Biochemist: The target is the pyrophosphatase PpaX from Listeria monocytogenes serotype 4b: MTGKITTLLFDLDGTLINTNELIIKTFQVTFQEFMPDRVFTREDILPFIGPSLMETFREINPAHADEMRAFYREYNLKHHDDLILEYDGVYEAIRALYEEDYKLGIVSTKMYDTIMRGLKVTGLDKFFQVVIGLDQVSNAKPDPEGIEMALSLLNATKEEAIMIGDNYHDIEAGKNAETLTAGVAWAIKGPEHLAQFQPDFMLEKMSDLLAIVRDEE
The starting design is a 66-residue minibinder: LSEEMRRIVEELAEYLPEEADLLRRVAGELKDAYLRYAYEKARAGRPEVARNIFFQGVDNVERARN

Structure prediction before any mutation:
């Protein structure tokens, strides 16, 4: 049973900004640097998007896992602004929500400064009142801590909030926080995979949120 | 600031000595929730997390003015 939605919380990567191609490229370059004799295809890399970077490298190359993580992070940061992409219609939808006085927040597994950098590059930074990064919580998604903190800082309740994301840990974090949940159909692993985690909504485009929040009034 | 919030600010300043002067200057402009969360993290032995929450609060105030 939903009341009026006043508050929307978003993941950043794969939801608001397209960093998946940057992530794939960064894995490719890292593997090329440390494991040039082994070929990793895009299909081989897709499962690595989401899980712990360190656990992935420990499993693949335990002898060099720390070095690979450091190299990955350096390359990712250096090329961030040049390789991130926009999703069609996201800017316009977020601006519309902002102009209609919805409370907007980010809950991400990135460090705060990196989140703000991506928001600035895409022009989204002015629309979000709260930004929760990994360095502002003790427990990452799917733990509800980041969502609960964002709601408190926005002076909002879980009953008036929706968590929007592209990965299972976004959906589970929202469920654990007892908010509404939405998956995005542009998730890199596909909407069918994300639907397995039973979000309350699946968005075909970000502007679908406008219909959802207006109809719930 | 309420008496409770003034106490929280002074105790938080002890956990964040390099930020204490700024904290005291801006505390009245921050939402109470930022101060409460920063304080709880500092008390839990995580002053680096407390600092990050505090500076988010400061950034939030500055962005709201623009």
């Amino acid at each position: 049973m939903t009341g009026k939605i006043t508050t929307l919380l978003f993941d950043l990567d794969g939801t608001l900004i397209n960093t998946n191609e940057l992530i794939i490229k960064t894995f490719q370059v890292t593997f090329q640097e440390f494991m040039p004799d082994r070929v990793f295809t895009r299909e081989d890399i897709l499962p690595f998007i989401g899980p712990s970077l360190m656990e992935t490298f420990r499993e693949i190359n335990p002898a060099h896992a720390d070095e690979m993580r450091a190299f990955y992070r350096e390359y990712n940061l250096k090329h961030h602004d040049d390789l991130i992409l926009e999703y069609d219609g996201v800017y316009e939808a977020i601006r519309a929500l902002y102009e209609e006085d919805y409370k907007l927040g980010i809950v991400s597994t990135k460090m705060y400064d990196t989140i703000m950098r991506g928001l600035k590059v895409t022009g989204l930074d002015k629309f979000f009142q709260v930004v929760i990064g990994l360095d502002q919580v003790s427990n990452a998604k799917p733990d509800p801590e980041g969502i609960e903190m964002a709601l408190s800082l926005l002076n909002a309740t879980k009953e008036e909030a929706i968590m929007i994301g592209d990965n299972y840990h976004d959906i589970e974090a929202g469920k654990n926080a007892e908010t509404l949940t939405a998956g995005v159909a542009w998730a890199i692993k596909g909407p069918e995979h994300l639907a397995q985690f039973q979000p309350d909504f699946m968005l075909e485009k970000m502007s679908d949120l406008l219909a959802i929040v207006r109809d719930e009034e | 600031l309420s008496e409770e919030m003034r106490r929280i600010v002074e105790e938080l300043a002890e956990y964040l000595p390099e930020e204490a002067d700024l904290l005291r200057r801006v505390a009245g402009e921050l939402k109470d929730a930022y101060l409460r969360y920063a304080y709880e993290k500092a008390r839990a032995g995580r002053p680096e997390v407390a600092r990050n929450i505090f500076f988010q609060g400061v950034d939030n105030v500055e962005r709201a003015r623009n």
How does it sit?

Structural biologist: All structures and binding changes here are computed, not measured. Residues I number up to 66 are the binder's; higher ones are the target's. From binder helix 3, A33 and Y34 rest on L153, Y37 meets M149 and S152, and K41 pairs with E145. Helix 4 runs past Q136, M149, Y112 and the backbone around Q129.

Biochemist: Is N60L harmful or helpful to the complex?

Structural biologist: N60, in helix 4, hydrogen-bonds to the Q129 backbone. The prediction is roughly neutral. Leucine leans on Q129 instead, and Y34 picks up a backbone bond there, perhaps compensating.

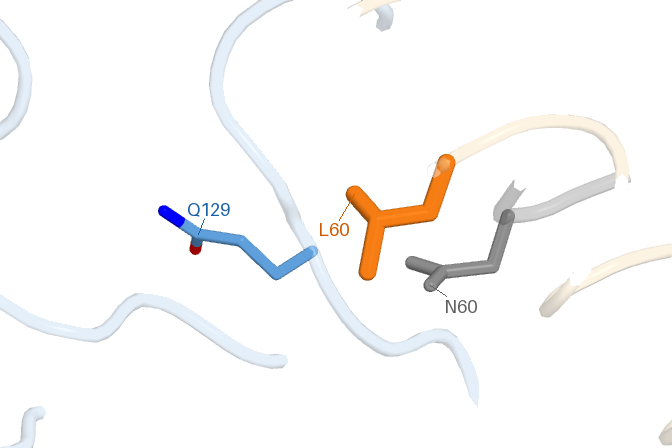
N60L beside target Q129, with the old side chain gray, the new one orange and the target blue. The close-ups each come from a single predicted structure, whose polar contacts are dashed; the text counts only contacts that most of the models share.

Biochemist: Would V49Q disrupt binding?

Structural biologist: V49, in helix 4, rests against Q136. Predicted binding slips slightly. Glutamine bonds to S138 and the V137 backbone, which may not repay the cost of shedding water.

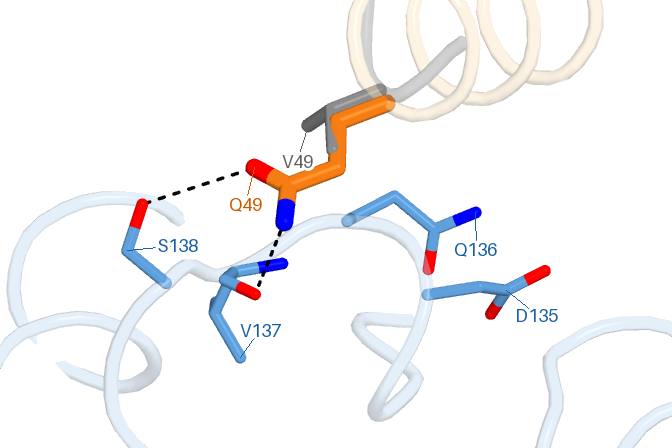
V49Q with target D135, Q136, V137 and S138.

Biochemist: I'm deciding whether to order K31P. Better or worse?

Structural biologist: K31, in a loop, bonds to the L153 backbone. Expect about the same binding. Proline makes no lasting contact, and N60 and R63 lose backbone bonds, so the contacts don't explain the tolerance.

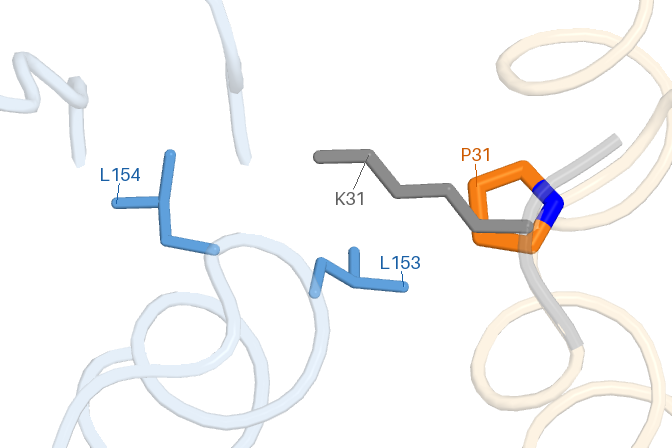
K31P near target L153 and L154.

Biochemist: Briefly: A33M+N52H+N60Y and binding?

Structural biologist: A33 touches L153, while N52 and N60 on helix 4 bond to the backbones of D135 and Q129. The combination impairs predicted binding. The binder can't be placed reliably, so the cause is unclear.

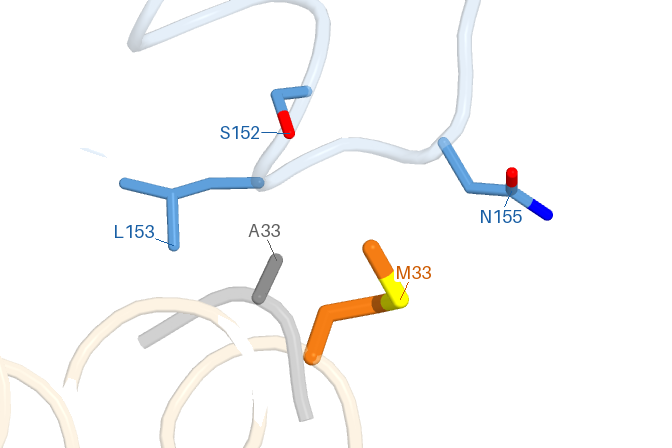
A33M with target S152, L153 and N155.

Biochemist: Is N52H alone harmful or helpful?

Structural biologist: It replaces the asparagine holding D135, and is predicted to be neutral. Histidine settles against Y112, while R46 takes over bonding to the D135 backbone. Alone, then, it doesn't account for the previous drop.

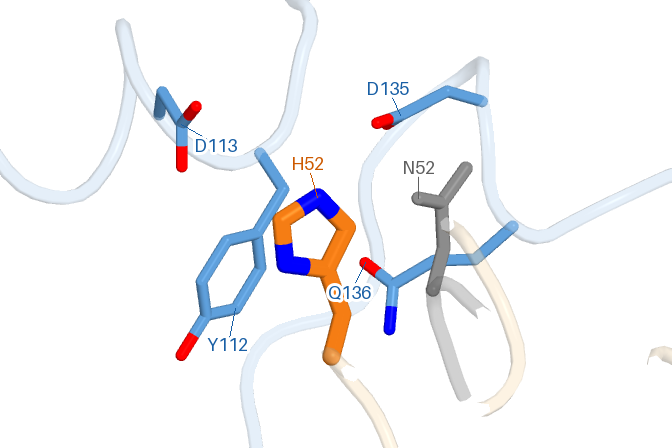
N52H among target Y112, D113, D135 and Q136.

Biochemist: Would I53Y disrupt binding?

Structural biologist: I53, in helix 4, lies against M149. Yes, severely, in the prediction. No trustworthy arrangement emerges; tyrosine is probably too bulky for that nonpolar spot.

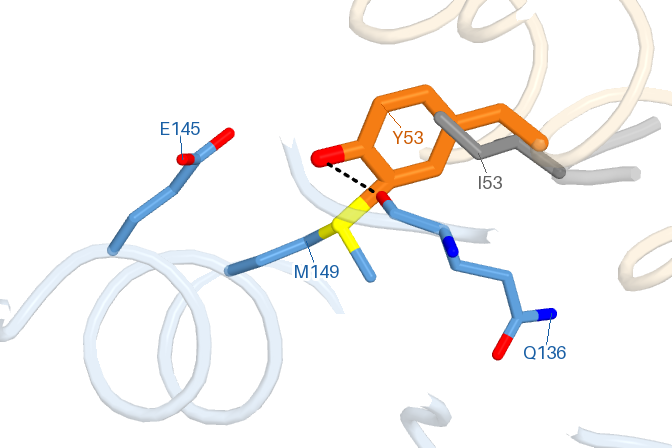
I53Y with target Q136, E145 and M149.

Biochemist: If I order Y37I+V49K+N60Y, should I expect better or worse?

Structural biologist: Y37 covers M149 and S152, V49 meets Q136, and N60 bonds to Q129. Expect far worse binding. The binder's placement is uncertain, and no single mutation can be blamed.

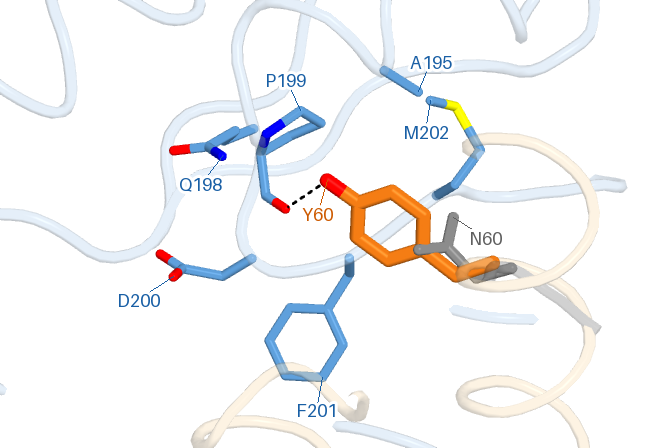
N60Y near target A195 and Q198 to M202, with the old binder laid onto the new pose.

Biochemist: Briefly: V49R+D59M+R63Y?

Structural biologist: Along helix 4, V49 touches Q136, D59 bonds to Y112, and R63 touches M116 while bonding to the D125 and F128 backbones. Predicted binding is greatly impaired, with no dependable structure to explain why.

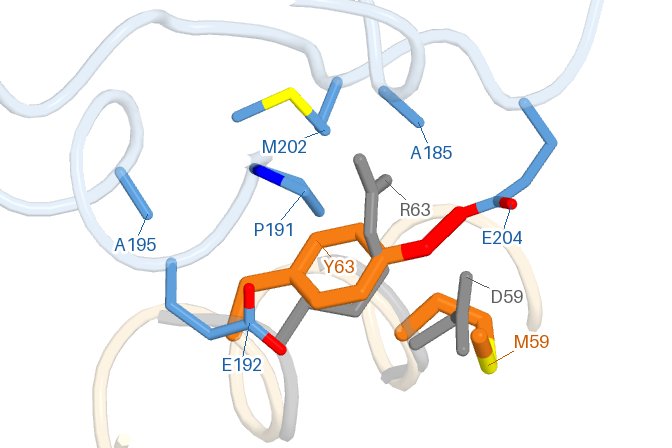
R63Y and D59M near target A185, P191, E192, A195, M202 and E204, with the old binder laid onto the new pose.

Biochemist: Is Y34F harmful or helpful?

Structural biologist: Y34, in helix 3, rests on L153. Removing its hydroxyl is predicted to help greatly, making this the best design so far. Phenylalanine keeps that contact, Y37 joins it, and N52 meets Y112. A fully nonpolar ring probably suits the leucine better. The gain comes despite losing the K41 salt bridge and hydrogen bonds from N52 and D59.

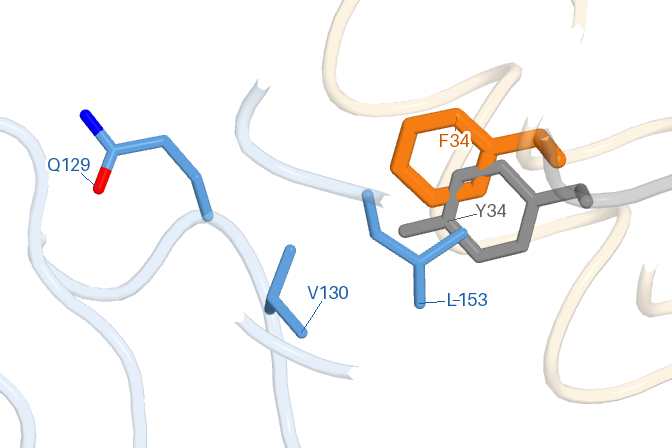
Y34F with target Q129, V130 and L153.

Biochemist: With Y34F kept, would R63Y disrupt binding?

Structural biologist: R63 now lies along K126 and bonds to the backbones of D125, K126 and F128. Yes, modelled binding falls sharply. Tyrosine turns to Y98 and Q129, and Q56 loses its packing against Y112 and V131. Presumably it can't replace arginine's reach and multiple hydrogen-bond donors.

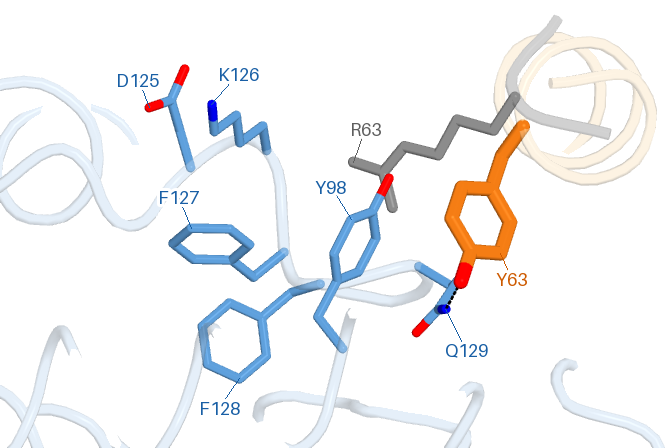
R63Y with target Y98 and D125 to Q129.

Biochemist: Suppose I order K31I. Better or worse than the best design so far?

Structural biologist: K31 now only grazes L153, L154 and N155. Predicted binding improves, so K31I stays. Isoleucine nestles against N155 and A33 gains S152, though R63 loses bonds to D125 and K126. A branched, nonpolar side chain may seat this loop better than flexible lysine or compact proline.

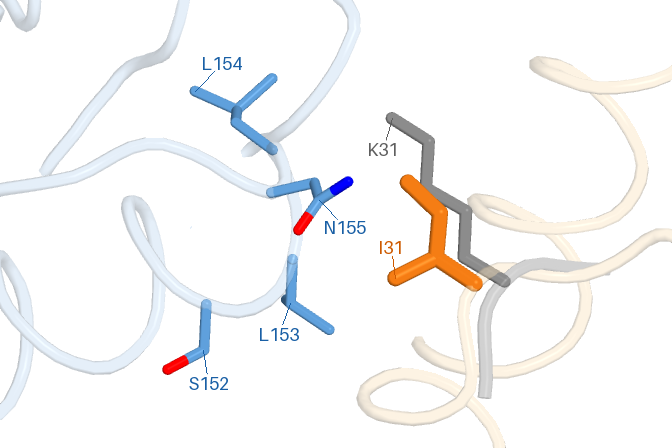
K31I beside target S152 to N155.

Biochemist: Briefly: F55M and binding?

Structural biologist: F55, in helix 4, has no persistent target contact. Computed binding improves slightly, and the mutation is kept. Methionine has none either, so contacts offer no explanation.

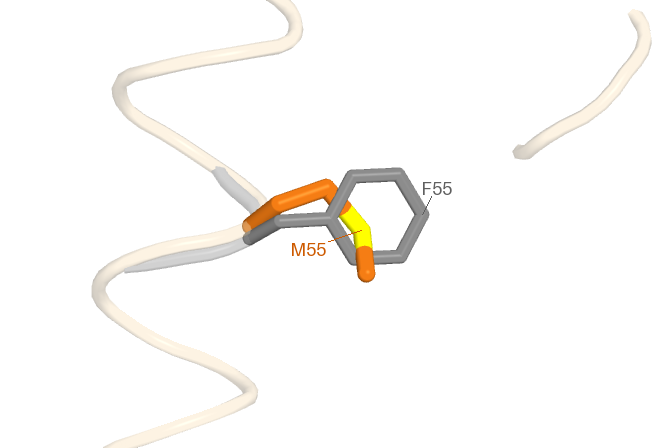
F55M, with no target residue close enough to draw.

Biochemist: Is Y39L+P47L+D59T harmful or helpful?

Structural biologist: Y39 in helix 3, and P47 and D59 in helix 4, have no stable hold on the target now. The set is predicted to help slightly and is carried forward. The replacements don't engage it either, though R63 gains packing against K126. The effect may be indirect, and I can't divide the credit.

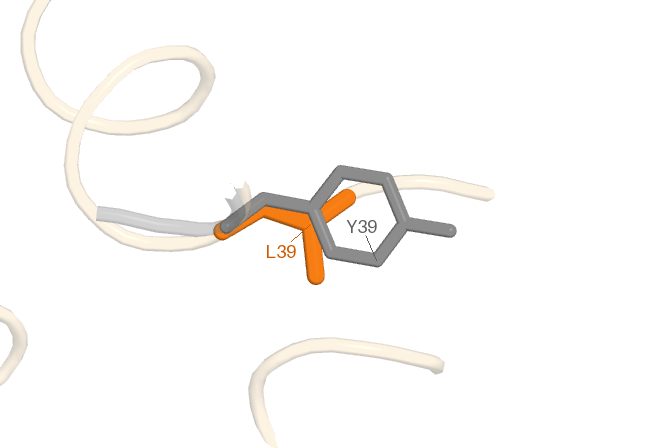
Y39L, with no target residue within drawing range.

Biochemist: Would A33L disrupt binding?

Structural biologist: A33, in helix 3, tucks against S152 and L153. Yes, the predicted loss is large. Leucine keeps only S152, I31 leaves N155, and E48 approaches the like-charged D113. The extra bulk probably shifts the binder.

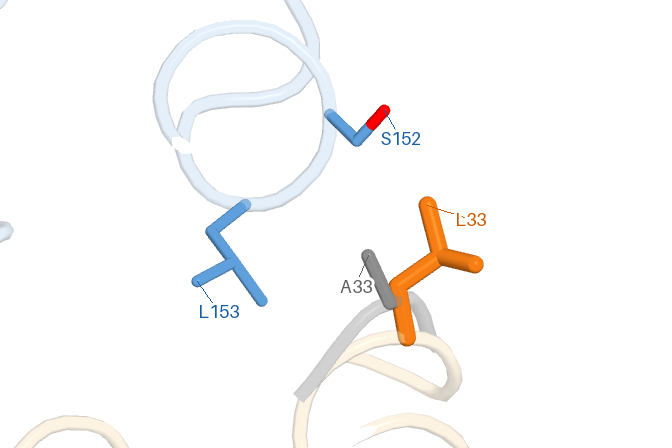
A33L against target S152 and L153.

Biochemist: Before I order D21E, is it better or worse?

Structural biologist: D21 sits in helix 2, off the interface. Neither; expected binding is about the same. Glutamate keeps the charge and also stays clear of the target, which is likely why.

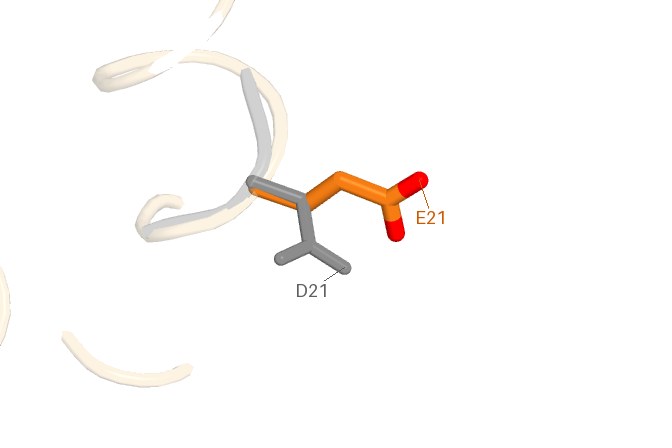
D21E, with no target residue near enough to show.

Biochemist: Briefly: R46K?

Structural biologist: R46, in a loop, bonds to the D135 backbone. Essentially no effect is predicted. Lysine merely brushes V137, suggesting that bond contributes little.

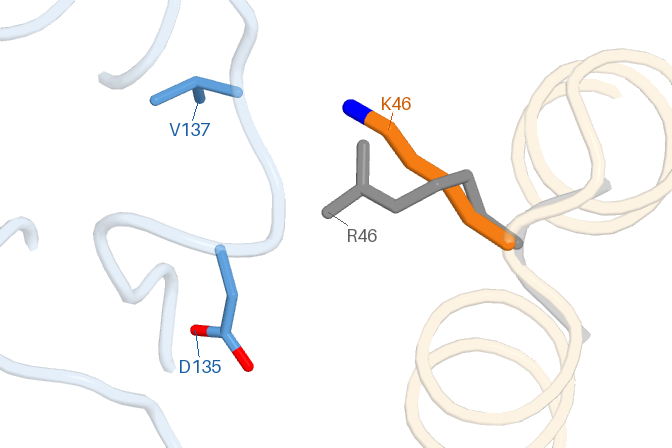
R46K near target D135 and V137.

Biochemist: Is F34Y+N60H+R63D harmful or helpful?

Structural biologist: F34 rests on L153, while N60 and R63 bond to the backbones of Q129 and K126. Very harmful, by prediction. Tyrosine adds a bond to the L153 backbone and histidine preserves the Q129 contacts, but aspartate lets go of the target. Reversing Y34F and removing the arginine are both plausible causes, which this variant can't separate.

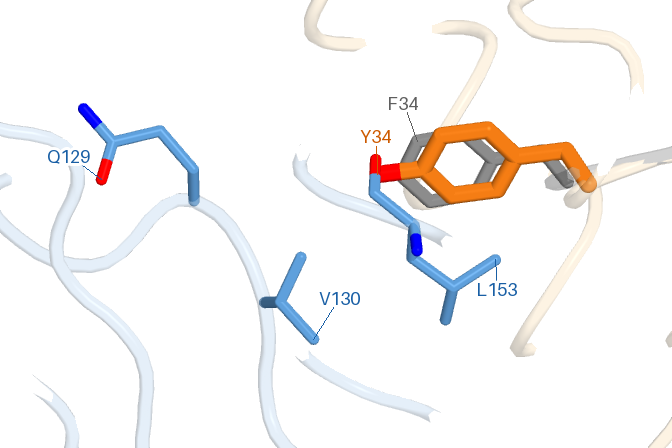
F34Y with target Q129, V130 and L153.

Biochemist: Which design is best overall?

Structural biologist: The one carrying K31I+Y34F+Y39L+P47L+F55M+D59T: LSEEMRRIVEELAEYLPEEADLLRRVAGELIDAFLRYALEKARAGRLEVARNIFMQGVTNVERARN
It is predicted to bind far better than the start, with a confidently modelled interface.

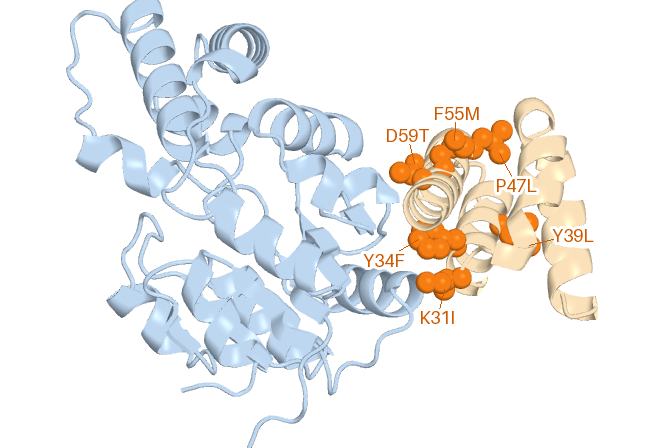
The final complex, with the target pale blue, the binder pale orange and mutated side chains as orange spheres.

Biochemist: So what does this target want from a binder?

Structural biologist: The predictions favor nonpolar cover from M149 to N155: isoleucine at binder position 31, a small alanine at 33, phenylalanine at 34, the Y37 ring and isoleucine at 53. Nearby, valine at 49 suits Q136 slightly better than glutamine does. Further along helix 4, they favor hydrogen bonds to exposed target backbone: Q56 to V131, R63 around K126, and N60 to Q129, although leucine is tolerated at 60. They argue against bulk at 33 or 53, a hydroxyl on the ring at 34, and giving up arginine at 63. Positions 21, 46 and 52 accept the substitutions tried, and extra hydrogen bonds alone don't guarantee better predicted binding.